The target, a TetR family transcriptional regulator C-terminal domain-containing protein from Actinomycetes (possibly one domain of it): MANLADFDSRPGQVRDALSRQHRDWLALIESELRHAVDAGEIAELDTGLVAFQIDAVLAAANTALRLGDEDAVDKVRRVVDGFLAPPR

The starting binder, a nanobody numbered sequentially along its chain: QVQLQESGGGLVQAGGSLRLSCAASGHTSRIRTTGWFRQAPGKEREFVGAINLLLGLTSYADSVKDRFTISRDNAKNTVYLEMNNLKPEDTAVYYCAADTYFNRYPPYEKLYDYWGQGTQVTVSS

Co-folded model of the target and the binder:
Amino acid sequence: MANLADFDSRPGQVRDALSRQHRDWLALIESELRHAVDAGEIAELDTGLVAFQIDAVLAAANTALRLGDEDAVDKVRRVVDGFLAPPR
Amino acid sequence: QVQLQESGGGLVQAGGSLRLSCAASGHTSRIRTTGWFRQAPGKEREFVGAINLLLGLTSYADSVKDRFTISRDNAKNTVYLEMNNLKPEDTAVYYCAADTYFNRYPPYEKLYDYWGQGTQVTVSS
């Protein structure tokens, strides 16, 4: 059935799986943002851009905490709250 | 370096309720997301739900949505799974798991670094 060349074409499957998990994560954030906007809980926003911003800030928190910055959680929560301002 | 211990499993009648606990010890400050998974005999382990400990965001598998609720008690380093309106198909070993990243998709079990030993839930008809 398969030859070594067919099996060797699979080294990218791990990268593809990691890309799918990240896409699914961003989609989850976008969906939650969309629900919050539709419910009138936060102001209209660019869900794709804000999802990217939230992900980036959380990634920074992961790093900061590993480096011993104990204030990182408060900073991240305040930044995320700022993205999610109530309707005007 | 993180230890997770599930408790609260047992036998319950269909339509009943049960609350599972996932107590964490050790380096608990490294836990970013706590997930619940289950495995019935002869089936693959499946995602039940999770809580992001920074955002407070919960997510659930479609099969348990509206019947199961995840909550936390940070003072006790414990996450709970409240299971209501239980059905025979909910019978499984339930596992809690911890992810050390805040920004990963909760249903992907391969991303969880720490796992409990599991607790049996049996729902009789």
């Amino acid at each position: 059935m398969a030859n070594l060349a067919d099996f060797d074409s699979r080294p990218g499957q791990v990268r593809d799986a990691l890309s799918r998990q990240h896409r699914d994560w961003l989609a989850l954030i976008e969906s939650e943002l969309r629900h919050a906007v539709d419910a009138g809980e936060i102001a209209e926003l660019d869900t794709g851009l804000v999802a990217f911003q939230i992900d980036a800030v959380l990634a920074a928190a992961n790093t900061a905490l590993r480096l011993g910055d104990e204030d990182a959680v408060d900073k991240v929560r305040r930044v995320v709250d700022g993205f999610l301002a109530p309707p005007r | 370096q993180v230890q997770l211990q599930e408790s609260g499993g047992g036998l319950v009648q269909a339509g009943g309720s049960l609350r599972l606990s996932c107590a964490a010890s050790g380096h608990t400050s490294r836990i970013r997301t706590t997930g619940w998974f289950r495995q019935a005999p002869g089936k693959e382990r499946e995602f039940v739900g999770a809580i992001n400990l920074l955002l407070g965001l919960t997510s659930y598998a479609d099969s348990v949505k509206d019947r199961f609720t995840i909550s936390r008690d940070n003072a006790k380093n414990t996450v709970y799974l409240e299971m209501n309106n239980l059905k025979p198909e909910d019978t499984a070993v339930y596992y809690c798991a911890a992810d050390t990243y805040f920004n990963r998709y909760p249903p992907y079990e391969k991303l969880y670094d720490y796992w409990g030993q599991g607790t049996q839930v049996t729902v009789s008809s």

The site is helical. Target residues W25, L28, L58, L65, V73, V76 and V80 offer hydrophobic surface, while its Q21, D24, D55, N62, R66 and R77 offer polar partners. Everything said here about structure and binding comes from computation, not measurement. Each candidate changes the binder and is compared with the current lead, initially the starting design.

What does L54V/R104P do? It scores below the start. In CDR2, the shorter V54 gives up target L58 and V76 and meets R77. Position 104 in CDR3 hardly touches the target, but the pose shifts and hydrogen bonds to target D55 and R66 disappear, perhaps because proline constrains the loop.

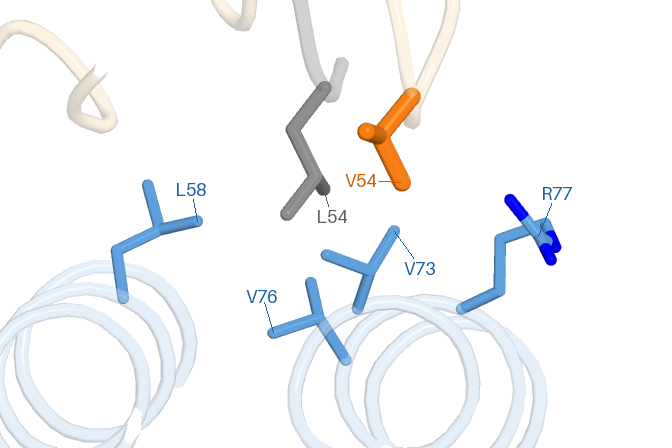
L54V beside target L58, V73, V76 and R77, with the old side chain gray, the new one orange and the target blue. These views use one predicted model apiece and draw its polar contacts as dashes; only those that persist from model to model count as bonds in the text.

What about L54V/L111F? The calculation favors it, making it the current lead. V54 keeps target V73 and V76, and its backbone hydrogen-bonds to R77. In CDR3, F111 rests against target Q21 as leucine did. With L54V common to both candidates, the accompanying change evidently matters.

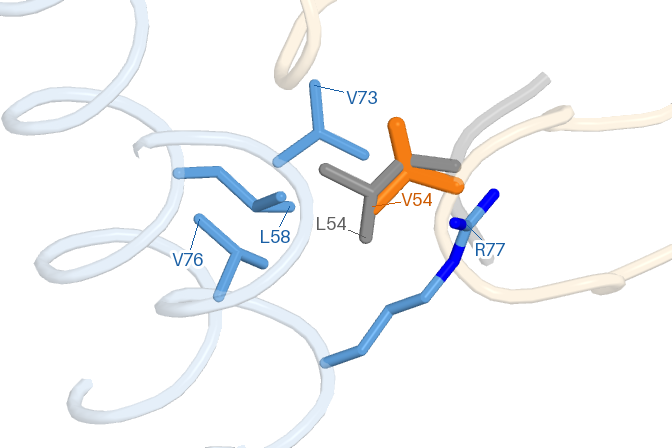
L54V among target L58, V73, V76 and R77.

How does N103R/Y105R fare? It scores far below the current lead. In CDR3, N103 hydrogen-bonds to target D55 and N62, and Y105 lies against target Q21, D24 and W25. With long, charged arginines in their place, the binder cannot be positioned reliably, so the new contacts are unknown.

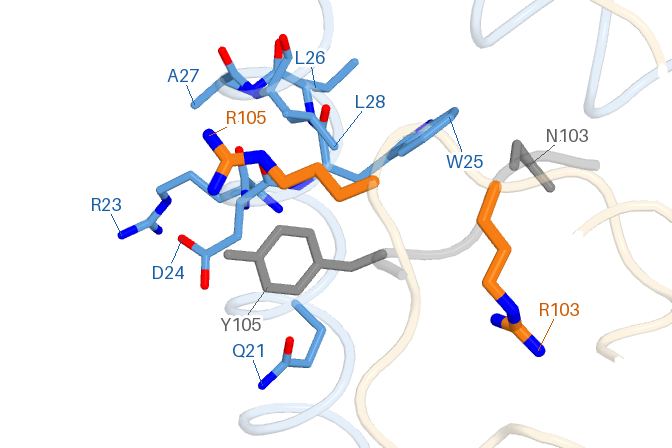
N103R/Y105R laid onto the earlier pose, near target Q21, D24 and W25.

What follows from N52Y/Y105A? The modelled interaction gets weaker. In CDR2, Y52 reaches target W25, which asparagine only grazed, but A105 loses target Q21 and D24. The added ring may not repay the one removed.

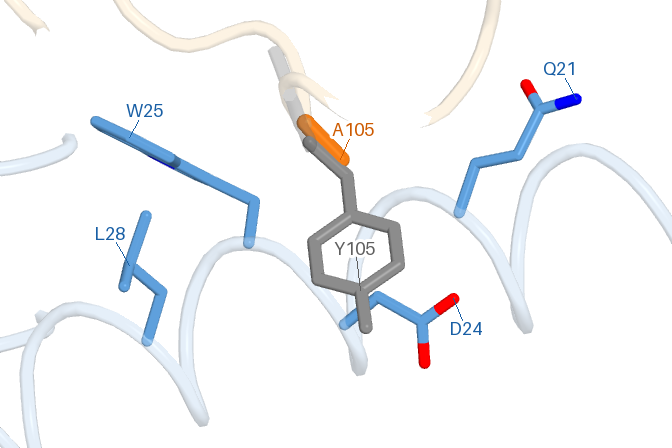
Y105A with target Q21, D24, W25 and L28.

How does V54Y/Y101N compare? The predicted effect is negative. Y54 touches target V73 and R77 but loses V76 and the backbone hydrogen bond, suggesting a poor fit for the ring. In CDR3, N101 hydrogen-bonds to target N62, where tyrosine simply made contact.

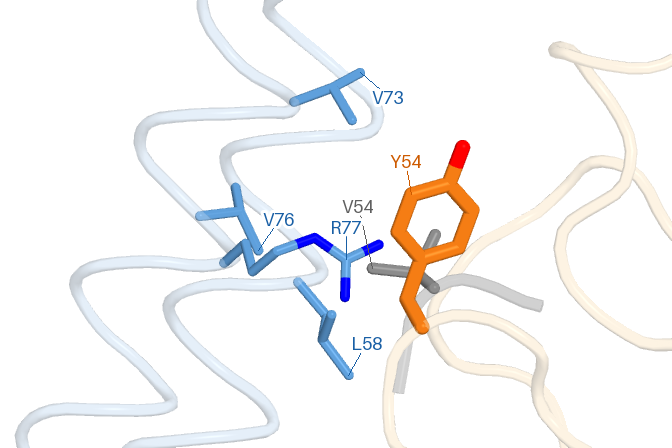
V54Y beside target V73, V76 and R77.

What happens with V54I/L55F? The calculation disfavors it. I54 only brushes target V73 and R77, while its neighbor F55 keeps target V80 but trades I54 and L58 on the target for V76. Both remain hydrophobic, so shape is the likelier problem.

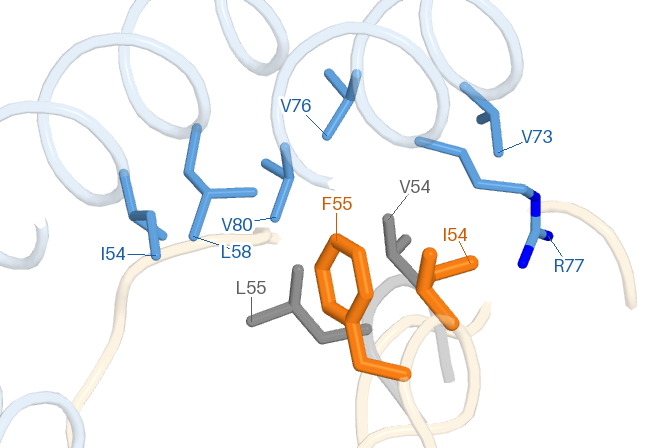
V54I/L55F among target I54, L58, V76 and V80.

And R32W/V54N? The modelled interaction gets much weaker. In CDR1, W32 covers target L65 and V73, where arginine only skimmed L65. However, N54 loses valine's hold on target V73, V76 and R77; a polar amide probably suits this largely hydrophobic patch poorly.

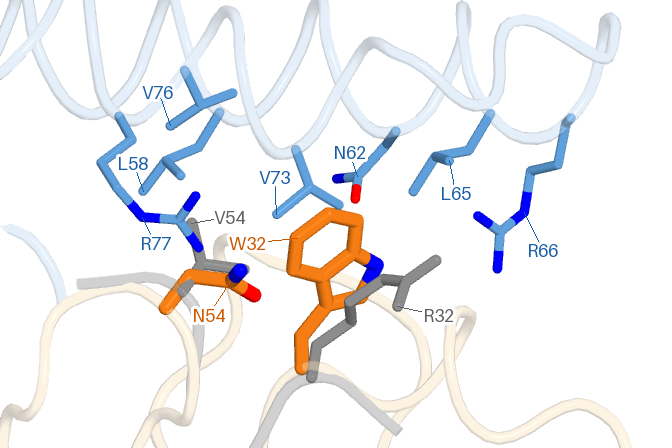
R32W/V54N with target L65, V73, V76 and R77.

What does F102G/Y108N bring? It scores below the current lead. In CDR3, F102 spans target L58, A61, N62, L65 and V73, whereas glycine makes almost no contact and loses the backbone hydrogen bond to N62. N108 gains a hydrogen bond to target Q21, but N103 loses its bond to target D55, possibly reflecting a looser loop.

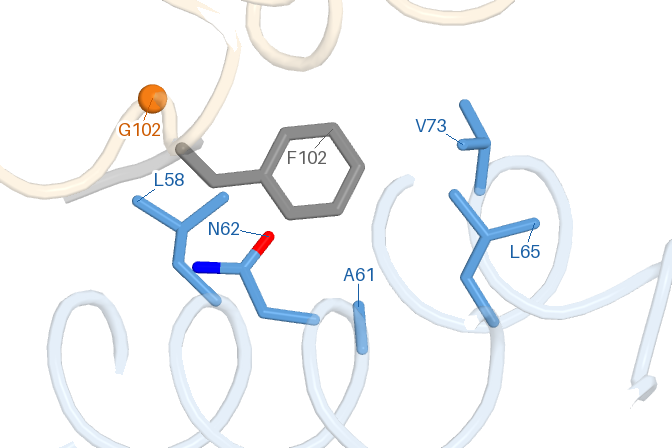
F102G beside target L58, A61, N62 and L65.

How does R32F/F102A perform? The modelled interaction gets stronger, and this becomes the current lead. F32 settles against target L65, which arginine scarcely reached. A102 retains target L58 and the backbone bond to N62, and T100 gains a backbone bond to target R66. The new ring may take over part of the old ring's role.

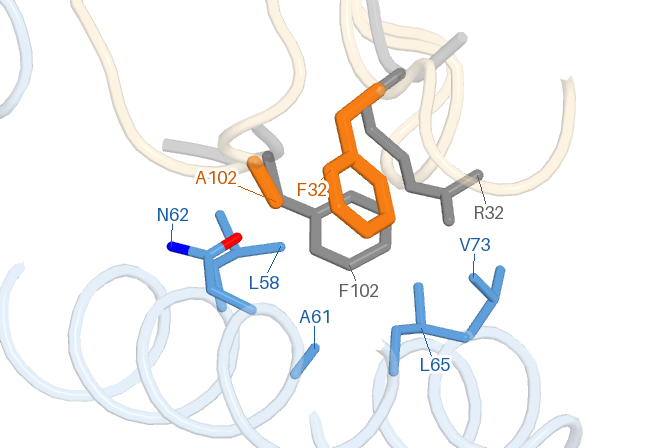
R32F/F102A with target L58, N62 and L65.

What comes of N103S/Y108N? It is strongly disfavored by the calculation. S103 still hydrogen-bonds to target D55 but loses W25, L58, A59 and N62, and A102 loses its bond to target N62 too. N108 again bonds to target Q21. Serine is plausibly too short to bridge the site as asparagine does.

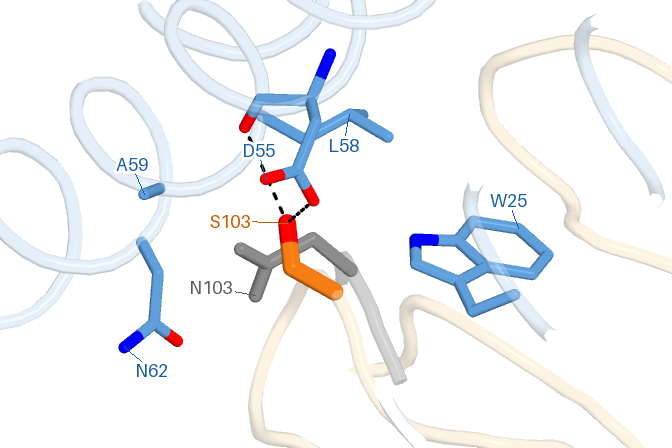
N103S among target W25, D55 and N62.

Where does S29F/V54I land? It scores far below the current lead. In CDR1, formerly peripheral position 29 gains a backbone bond to target R77, but positions 53 and 54 lose theirs. Binder I54 also leaves target L58, V73 and V76 for R77 and V80, again suggesting that isoleucine fits awkwardly.

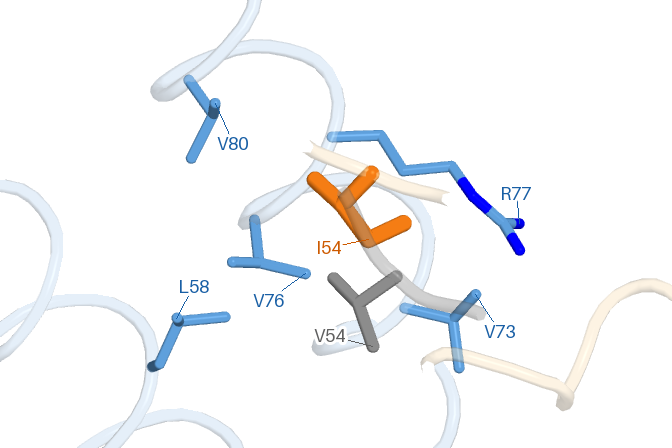
V54I beside target L58, V73, V76, R77 and V80.

What is the effect of F32W/F111V? The predicted effect is negative. W32 spreads beyond target L65 onto L58, A61, V73 and V76, yet V111 loses target L18 and Q21. V54 and L55 in the binder also shed contacts, so tryptophan may gain surface at their expense.

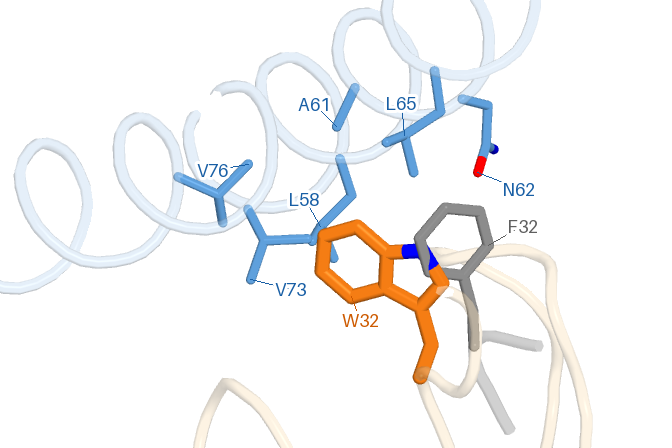
F32W with target L58, A61, L65, V73 and V76.

What about L57T/F111L? It scores about level, and the current lead stays. In CDR2, T57 lets go of target L28 and E32, while L111 keeps target Q21 but loses L18. New contacts may compensate: Y105 meets target L28, and Y108 hydrogen-bonds to target D24.

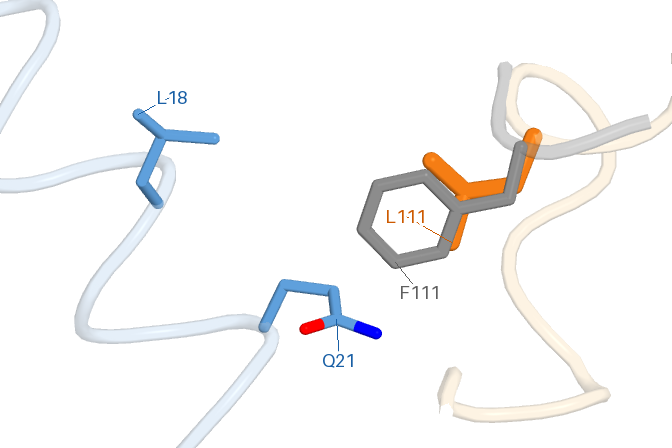
F111L beside target L18 and Q21.

How does Y101N/Y108L fare? The modelled interaction gets much weaker. N101 exchanges tyrosine's packing against target N62 and R66 for a hydrogen bond to N62, while L108 keeps target Q21. Elsewhere, T100, Y105 and F111 lose contacts with target R66, Q21 and L18, respectively, hinting that one or both replaced rings support CDR3.

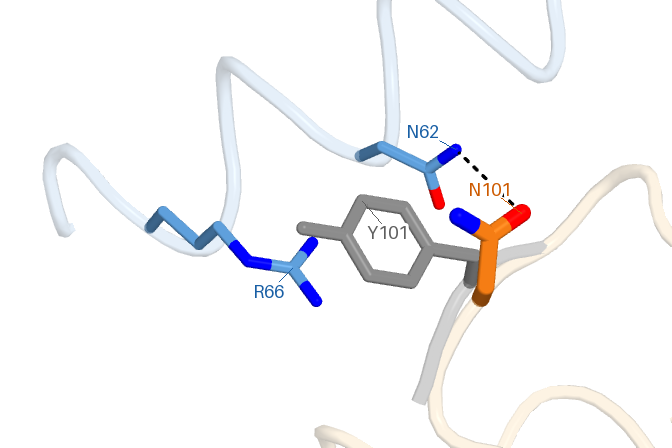
Y101N with target N62 and R66.

What does N52H/L57I do? It scores above the current lead and replaces it. H52 lies against target W25 and L58, where asparagine only grazed W25, and I57 adds target I29 to L28 and E32. Fuller hydrophobic coverage may outweigh the loss of CDR2's backbone bonds to target R77.

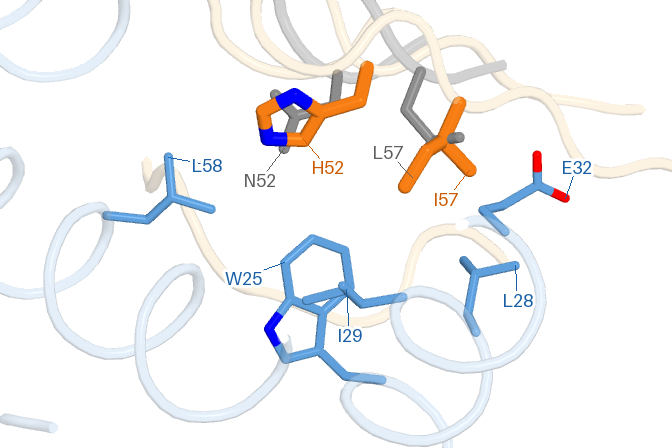
N52H/L57I among target W25, L28, I29, E32 and L58.

And N103R/Y108F? The calculation disfavors it. R103 forms a salt bridge with target D55 and keeps W25, L58 and A59, but loses the hydrogen bond to N62. F108 slips away from target Q21. Pairing opposite charges apparently does not cover these losses.

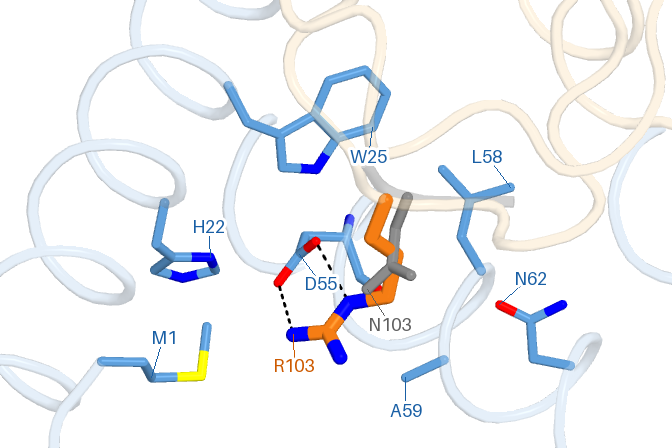
N103R beside target W25, D55 and N62.

How does F32V/Y101K compare? The predicted effect is roughly neutral, so neither change is kept. V32 loses target L65 and V73, and K101 leaves target N62 and sits near the similarly charged R66. The contacts do not readily explain this tolerance, though R30 gains a hydrogen bond to the backbone of target R66.

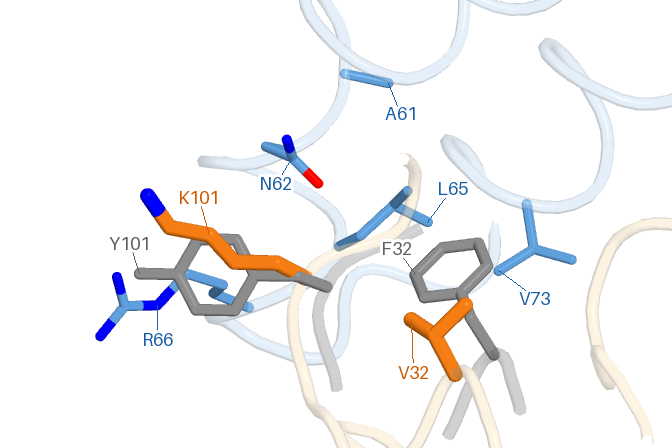
F32V/Y101K with target N62, L65, R66 and V73.

What happens with Y105S/P106N? The modelled interaction gets weaker. S105 keeps target W25 but loses D24, and N106 gives up proline's contacts with target W25 and L28. Small polar groups probably cover this patch less well, even though R30 gains a salt bridge to target E70.

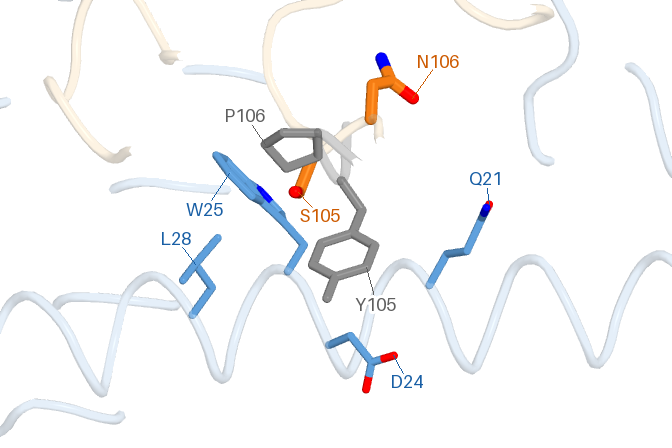
Y105S/P106N near target D24, W25 and L28.

The best design carries R32F/N52H/L54V/L57I/F102A/L111F, scores far above the start and has a confidently predicted interface: QVQLQESGGGLVQAGGSLRLSCAASGHTSRIFTTGWFRQAPGKEREFVGAIHLVLGITSYADSVKDRFTISRDNAKNTVYLEMNNLKPEDTAVYYCAADTYANRYPPYEKFYDYWGQGTQVTVSS

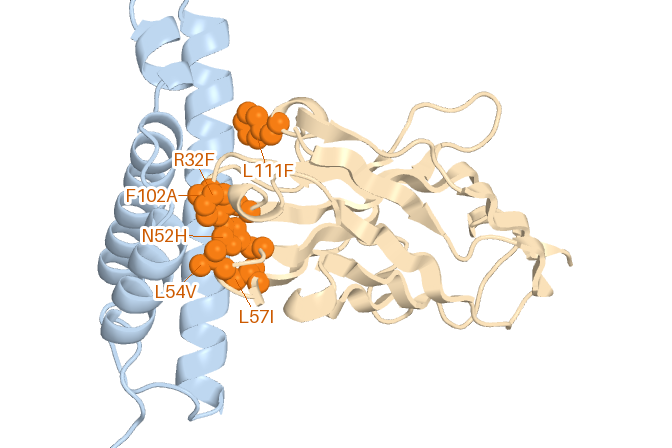
The final complex, with the target pale blue, the binder pale orange and side chains that differ from the start as orange spheres.

What does this target want from a binder? Changes came in pairs, so individual preferences are inferences. The predictions favor a compact polar anchor surrounded by hydrophobic contact. N103 bridges target D55 and N62, while the backbone of A102 also bonds to target N62. Around them, the rings of H52, Y105 and P106 and the aliphatic L55 and I57 cover the patch around target W25, L28 and L58. At the edges, F32 meets target L65 and V73, Y101 meets target N62, and Y108 meets target Q21, although positions 32, 57, 101 and 111 tolerate some substitutions.

The predictions favor keeping valine at binder position 54 over isoleucine, tyrosine or asparagine. They disfavor candidates that replace N103, Y105 or Y108, or that put asparagine at 101, glycine at 102 or tryptophan at 32. Added bulk or a new salt bridge is no assurance of stronger predicted binding when existing contacts are lost.